The target is a winged helix family transcriptional regulator from the Terrabacteria group.

Target sequence: MPVELTYKEFELLRFMAARPGKVFTRETLLEQVWGYDYFGGARTVDVHIRRIRSKIEREGRTYIRTVRGVGYIFEPLENPDPHLAGGDPAPKGPSH

Starting binder sequence: SNKETIFDILASIYKSNPSIPVEGFAAAIAPLGLSIEENKELLEKYGVEPTDELVRLYDEFRNQ

Structure prediction before any mutation:
């Protein structure tokens, strides 16, 4: 099924997906995605999150979670997990 | 893994929205840290043509 996002919705999603598991406040998301010279309120973030969720979180899949009183986190539900079968979280070699 | 789930939804969005430039898509998947080979495999699996430009942009952006 098509997943139609506005460009701003895509930008918000990709910003959060770049740092999965990181909690972002509404104010941080507003500044990083809309810019520090945007004069709309942080409610703009809430509206965009709701729209993104309605478009991508179907059939029991979730990607964005609300951390009540703090903000939002990108943390998708489980996928088939070839890495969990014997995963060692040892760091990869240097990636300076 | 969560990487494949993230790739799947980003690829679906890219295919559904022709106005998203290839640079935007490459930048979106770059943080996943897939090898060049894994990236090409997932591109094909999820129906995105692994053009030379896309693969080069992915490699460039993942090294940022």
């Amino acid at each position: 099924m098509p997943v139609e996002l506005t460009y701003k919705e895509f930008e918000l999603l990709r910003f959060m997906a770049a740092r999965p598991g990181k909690v972002f406040t509404r104010e941080t998301l507003l500044e990083q995605v809309w810019g520090y010279d945007y004069f709309g309120g942080a409610r703009t973030v809430d509206v965009h999150i709701r729209r993104i969720r309605s478009k991508i979180e179907r059939e029991g899949r979730t990607y964005i979670r609300t951390v009540r009183g703090v903000g939002y986190i990108f943390e998708p539900l489980e996928n088939p997990d070839p890495h969990l079968a014997g995963g060692d979280p040892a760091p990869k070699g240097p990636s300076h | 893994s969560n990487k494949e789930t993230i790739f799947d939804i980003l690829a679906s969005i890219y295919k559904s929205n022709p106005s998203i430039p290839v640079e935007g898509f490459a930048a979106a998947i770059a943080p996943l840290g897939l090898s060049i080979e894994e990236n090409k495999e997932l591109l094909e699996k999820y129906g995105v043509e692994p053009t030379d430009e896309l693969v080069r942009l992915y490699d460039e952006f993942r090294n940022q």

Every structure and outcome described here is a computed prediction, and none rests on a measurement.

## Step 1: Glu4

With glutamine in place of Glu4, in the binder's first helix, the modelled interaction gets much weaker. Glu4 has no steady partner on the target, yet the variant cannot be placed reliably. The lost negative charge may matter, but the contacts offer no explanation. The starting design remains the incumbent, the best so far.

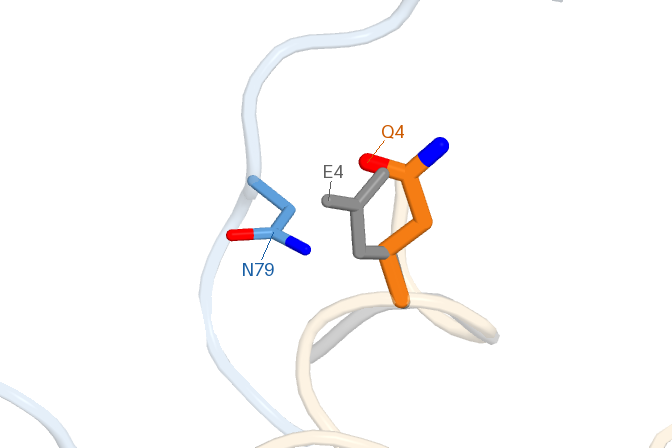
Glutamine in place of binder Glu4, overlaid on the earlier pose near target Asn79, with the old side chain gray, the new one orange and the target blue. Each close-up shows one of several predicted models, with close polar atoms joined by dashes; a bond that most other predictions lack is treated as absent in the text.

## Step 2: Ile9 and Ala27

Leucine in place of Ile9, together with arginine in place of Ala27, makes the modelled interaction much stronger. In the first helix, Ile9 rests on target Ile56 and Tyr63; leucine keeps both and also reaches Leu13 and Phe74. Binder position 27, in the second helix, only grazes target Arg14 before and after. Leucine, which branches farther from the backbone, plausibly fits this hydrophobic patch better, although neither substitution is tested alone. Both pass into the new incumbent.

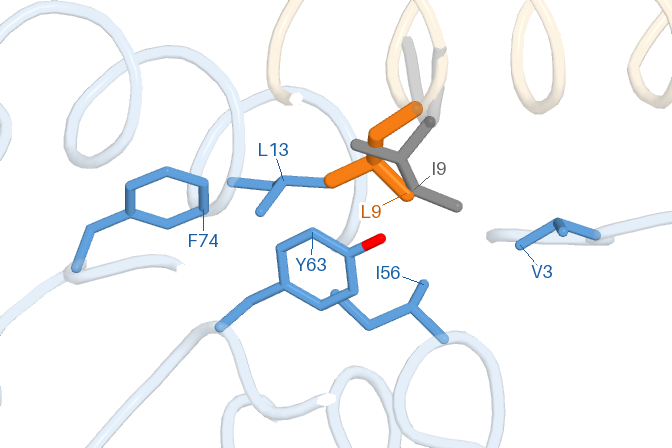
Leucine in place of binder Ile9, with target Val3, Leu13, Ile56, Tyr63 and Phe74.

## Step 3: Asn17 and Pro31

Lysine in place of Asn17 and tyrosine in place of Pro31 greatly weaken the modelled interaction. In the incumbent, loop residue Asn17 hydrogen-bonds to the target backbone at Val3 and Leu5 and lies against Glu4, while Pro31, in the second helix, meets target Ala18. The variant has no dependable binding position. Lysine probably cannot reproduce the bonds of a short amide, and tyrosine may be too bulky, but their effects cannot be separated.

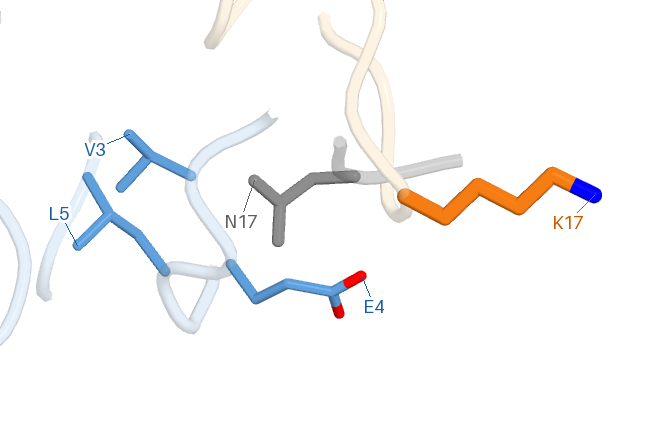
Lysine in place of binder Asn17, with target Val3, Glu4 and Leu5.

## Step 4: Ile6 and Leu9

With glutamate in place of Ile6 and phenylalanine in place of Leu9, the modelled interaction becomes far weaker. Ile6 normally covers target Pro20 and Phe74, one helical turn from Leu9 and its hydrophobic patch. The variant's placement is uncertain. A charge on a nonpolar surface, an oversized ring, or both could be responsible.

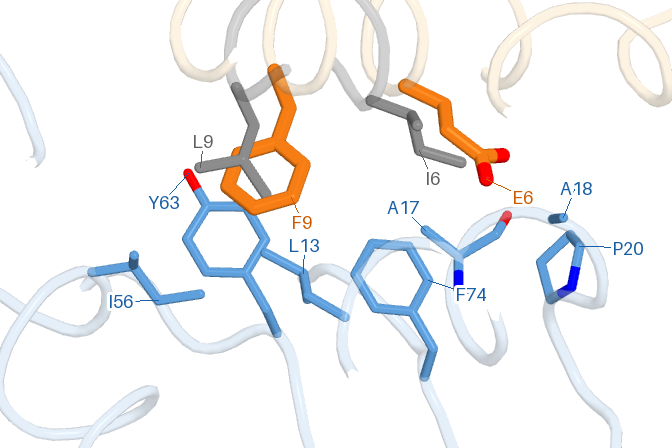
Glutamate in place of binder Ile6 and phenylalanine in place of Leu9, with target residues including Leu13, Pro20, Ile56, Tyr63 and Phe74.

## Step 5: Asp8

Glutamate in place of Asp8 leaves the modelled interaction about the same. The longer side chain turns a glancing contact between the first helix and target Arg61 into a salt bridge. Such pairs often gain little once the cost of shedding water and mobility is paid, which may be the case here. The incumbent keeps Asp8.

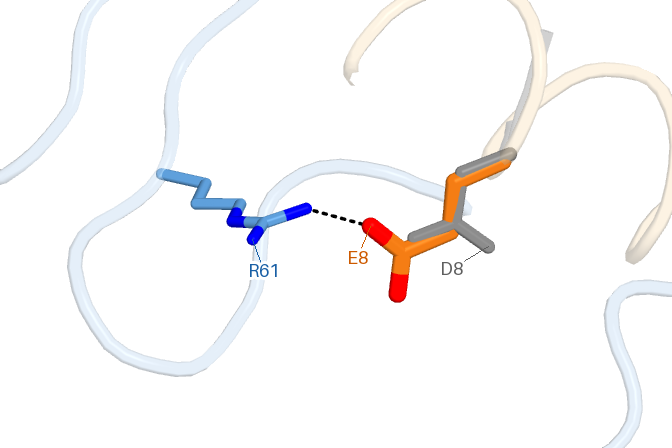
Glutamate in place of binder Asp8, with target Arg61.

## Step 6: Ile6 and Ile20

Valine in place of Ile6, combined with tryptophan in place of Ile20, sharply weakens the modelled interaction. Valine retains target Phe74 but trades Pro20 for Pro76. In the binder's loop, tryptophan leans on target Phe10 as isoleucine does. The binder shifts, however, and its Asn17 loses both the contact with target Glu4 and the hydrogen bond to Leu5. Either change in size might cause this displacement.

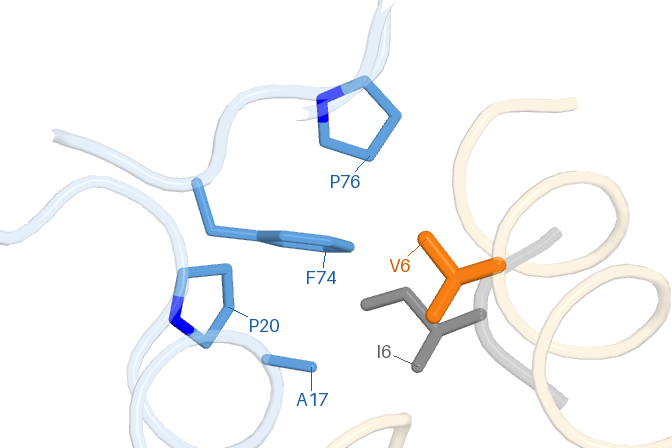
Valine in place of binder Ile6, with target Ala17, Pro20, Phe74 and Pro76.

## Step 7: Thr5

With histidine in place of Thr5, the modelled interaction gets weaker. This first-helix position gives up its packing against target Pro76 for a hydrogen bond to Glu78, while binder Ile6 picks up contact with Pro76. The new polar bond apparently fails to compensate for threonine's fit.

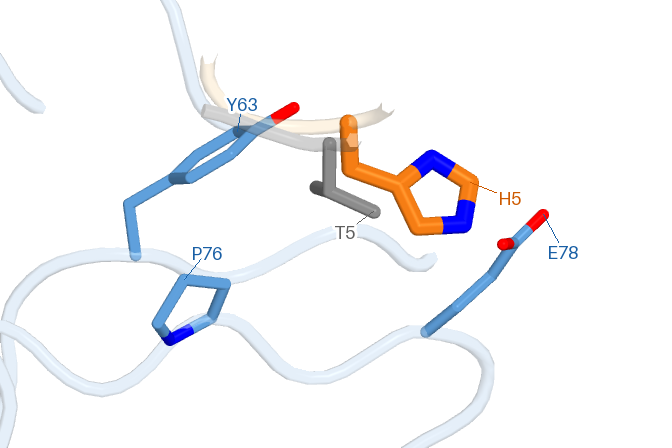
Histidine in place of binder Thr5, with target Tyr63, Pro76 and Glu78.

## Step 8: Ile13

Tyrosine in place of Ile13 makes the modelled interaction much weaker. From the first helix, isoleucine nestles among target Val3, Leu5 and Phe10; with tyrosine, no convincing complex emerges. The site probably has too little room for a rigid ring and little to offer its hydroxyl.

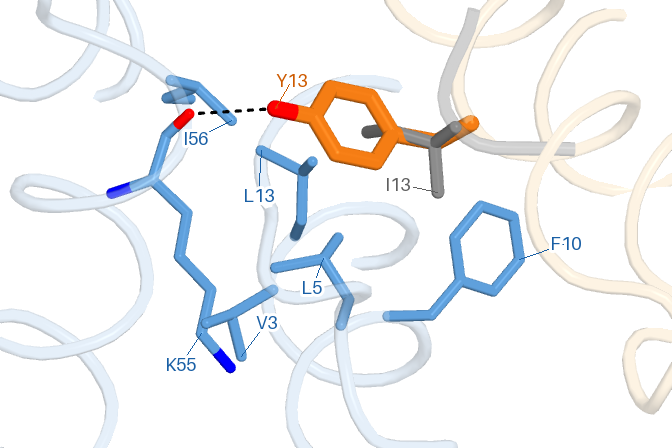
Tyrosine in place of binder Ile13, with target Val3, Leu5, Phe10, Leu13, Lys55 and Ile56.

## Step 9: Glu44

Isoleucine in place of Glu44 has no appreciable effect on the modelled interaction. Neither side chain at this third-helix position makes lasting contact with the target, which is consistent with the outcome. The substitution is not carried forward.

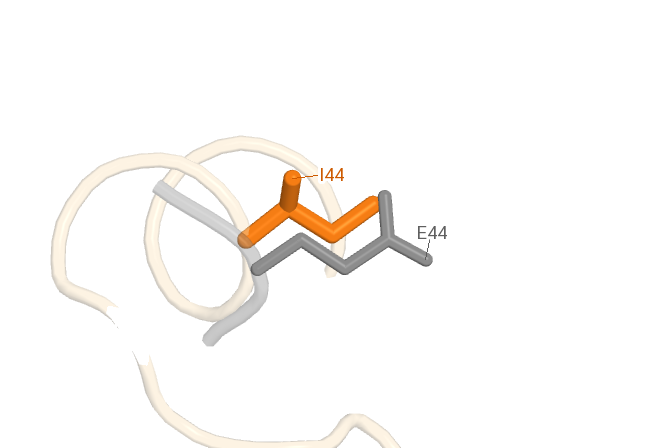
Isoleucine in place of binder Glu44, with no target residue near enough to draw.

## Step 10: Pro50

With alanine in place of Pro50, the modelled interaction weakens. This loop position engages the target in neither form, but binder Leu9 loses its contact with target Leu13. Proline restricts the backbone, so it may help indirectly by holding the binder's fold in shape.

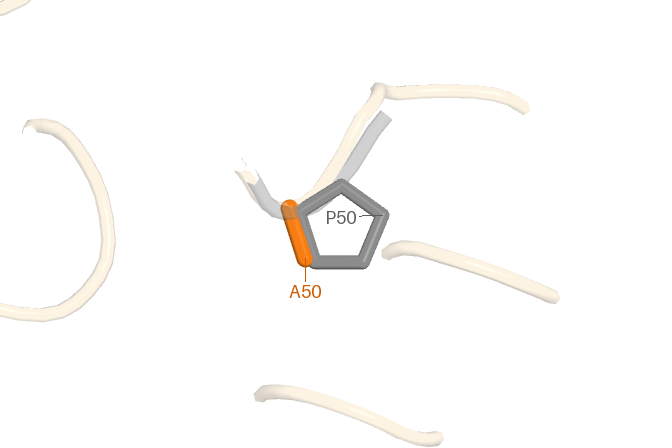
Alanine in place of binder Pro50, too far from the target for any of its residues to appear.

## Step 11: Ile6 and Ser19

Asparagine in place of Ile6 and arginine in place of Ser19 leave the modelled interaction far weaker. In the incumbent, Ile6 lies on target Pro20 and Phe74, whereas loop residue Ser19 has no regular partner. The variant cannot be positioned with confidence. Loss of hydrophobic packing at position 6 is a reasonable inference, though the arginine may contribute.

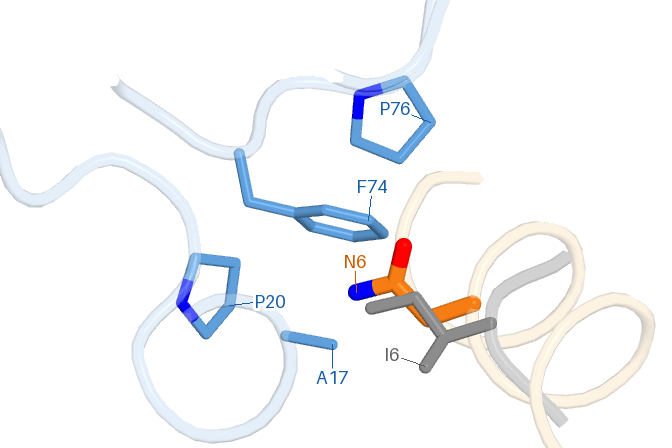
Asparagine in place of binder Ile6, with target Ala17, Pro20, Phe74 and Pro76.

## Step 12: Pro31

Valine in place of Pro31 weakens the modelled interaction by a large margin. Proline sits against target Ala18, which valine merely brushes. Binder Leu10 gains contact with target Phe10, and binder Leu32 with target Ala17 and Ala18. In exchange, Ile6 loses target Pro20, and Leu9 loses target Leu13 and Phe74. The packing surrendered by the first helix seems to be worth more than what replaces it.

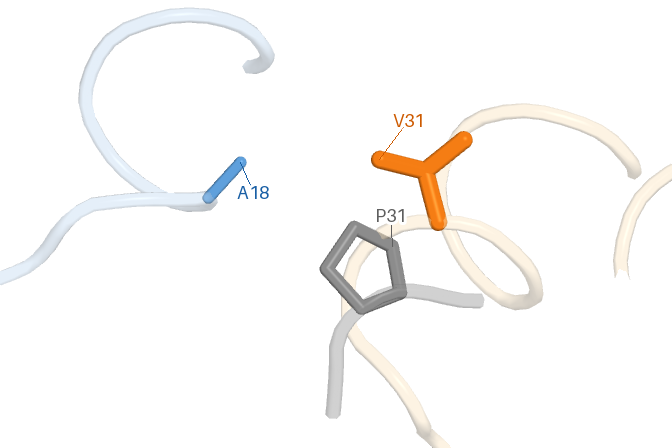
Valine in place of binder Pro31, with target Ala18.

## Step 13: Ile20

With aspartate in place of Ile20, the modelled interaction gets much weaker. Isoleucine covers part of the target's Phe10 ring, and the variant has no well-defined bound arrangement. A short, strongly hydrated carboxylate is presumably a poor partner for that aromatic surface.

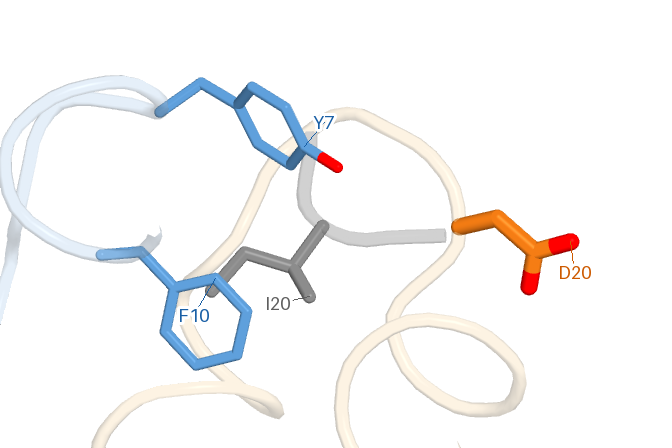
Aspartate in place of binder Ile20, overlaid on the earlier pose, with target Tyr7 and Phe10.

## Step 14: Asn2

Methionine in place of Asn2 strengthens the modelled interaction. At the start of the first helix, asparagine hardly reaches target Pro76, while methionine settles against it. A longer, flexible, nonpolar chain likely suits the proline ring better than an amide does. Met2 joins Leu9 and Arg27 in the incumbent.

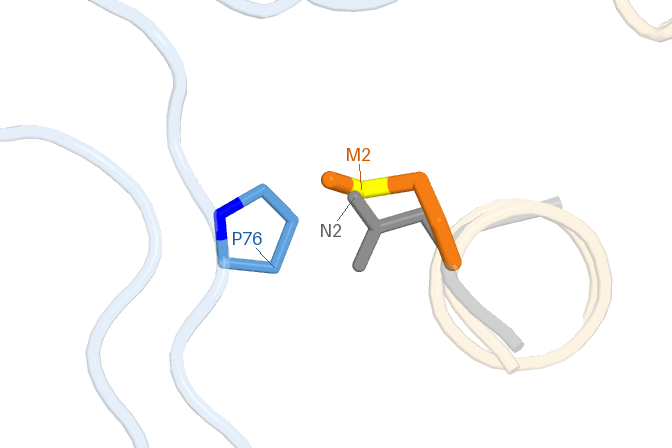
Methionine in place of binder Asn2, with target Pro76.

## Step 15: Ser16 and Arg27

With glutamate in place of both Ser16 and Arg27, the modelled interaction gets weaker. Ser16, at the end of the first helix, touches target Pro2 and Val3 and hydrogen-bonds to the Val3 backbone; glutamate keeps only the Pro2 contact. Binder Glu27 forms a salt bridge with target Arg14, which Arg27 only skims. The loss at position 16 may outweigh that bridge, but the pairing leaves this unresolved.

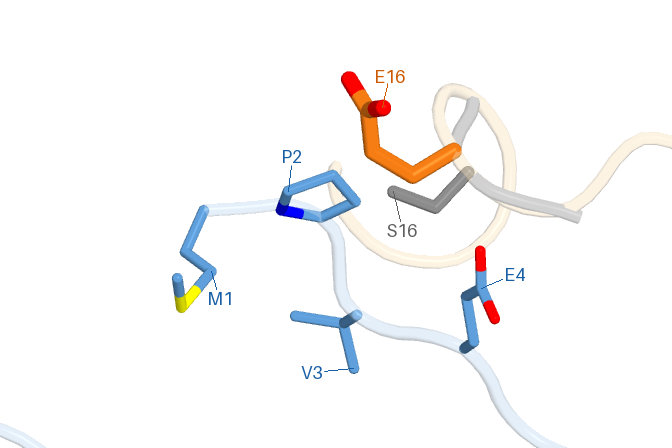
Glutamate in place of binder Ser16, with target Met1, Pro2, Val3 and Glu4.

## Step 16: Phe25

Tryptophan in place of Phe25 greatly weakens the modelled interaction. Both rings make only marginal contact with target Phe10 from the second helix, so the contacts do not account for the result. The larger ring might disturb the binder's own packing.

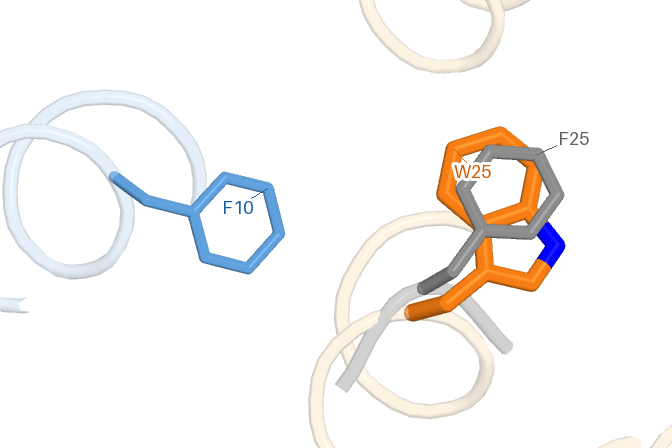
Tryptophan in place of binder Phe25, with target Phe10.

## Step 17: Leu10

With phenylalanine in place of Leu10, the modelled interaction gets stronger. Leucine scarcely reaches target Phe10, whereas the new ring extends from the first helix to lie against target Phe10, Leu13, Arg14 and Ala17. It appears to fill space along the target helix that leucine leaves open. The substitution is kept.

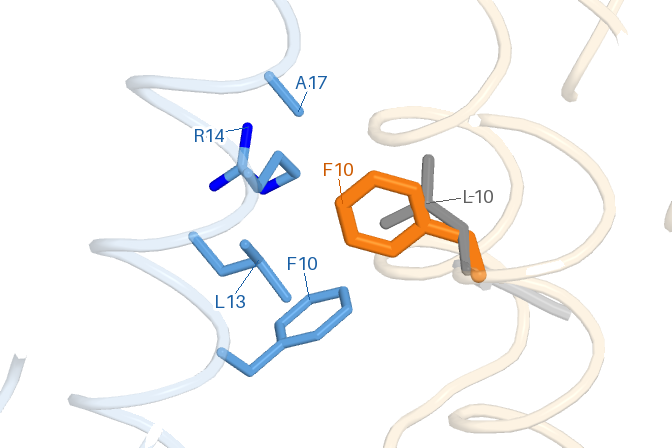
Phenylalanine in place of binder Leu10, with target Phe10, Leu13, Arg14 and Ala17.

## The resulting design

The best design of the series carries Met2, Leu9, Phe10 and Arg27. Its modelled interaction is much stronger than that of the starting binder, and its interface is predicted with confidence.

Final binder sequence: SMKETIFDLFASIYKSNPSIPVEGFARAIAPLGLSIEENKELLEKYGVEPTDELVRLYDEFRNQ

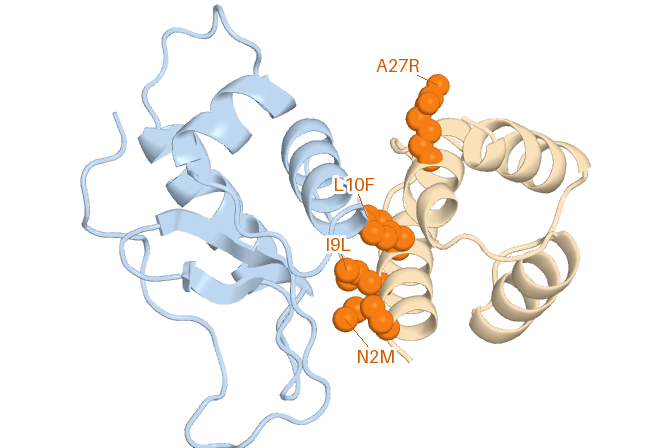
The final complex, with the target pale blue, the binder pale orange and the side chains that differ from the start as orange spheres.

## What the predictions favor

The predictions favor a first helix whose nonpolar face is closely matched in size to the target. Binder Leu9 fits against target Ile56, Tyr63 and Phe74, and binder Ile13 against target Val3, Leu5 and Phe10. An aromatic ring is favored at position 10, while tyrosine at 13 is strongly disfavored. Methionine at 2 and threonine at 5 suit target Pro76. Isoleucine at 6, against target Phe74, is the safest choice, although every replacement there comes with a second substitution.

Beyond this face, the favored designs keep small polar side chains, Ser16 and Asn17, that hydrogen-bond to the target backbone. They also keep hydrophobic Ile20 and compact Ala28 against target Phe10, and Pro31 against target Ala18. Binder Arg27 rests on target Arg14 in the final model, but its own contribution is unknown.

The changes to avoid are a negative charge at binder position 20, extra bulk at 13 or 25, and loss of the prolines at 31 and 50. Glu4 is also best retained, despite having no steady contact. New salt bridges and hydrogen bonds bring no predicted gain in the variants that form them; each improvement instead accompanies added nonpolar packing.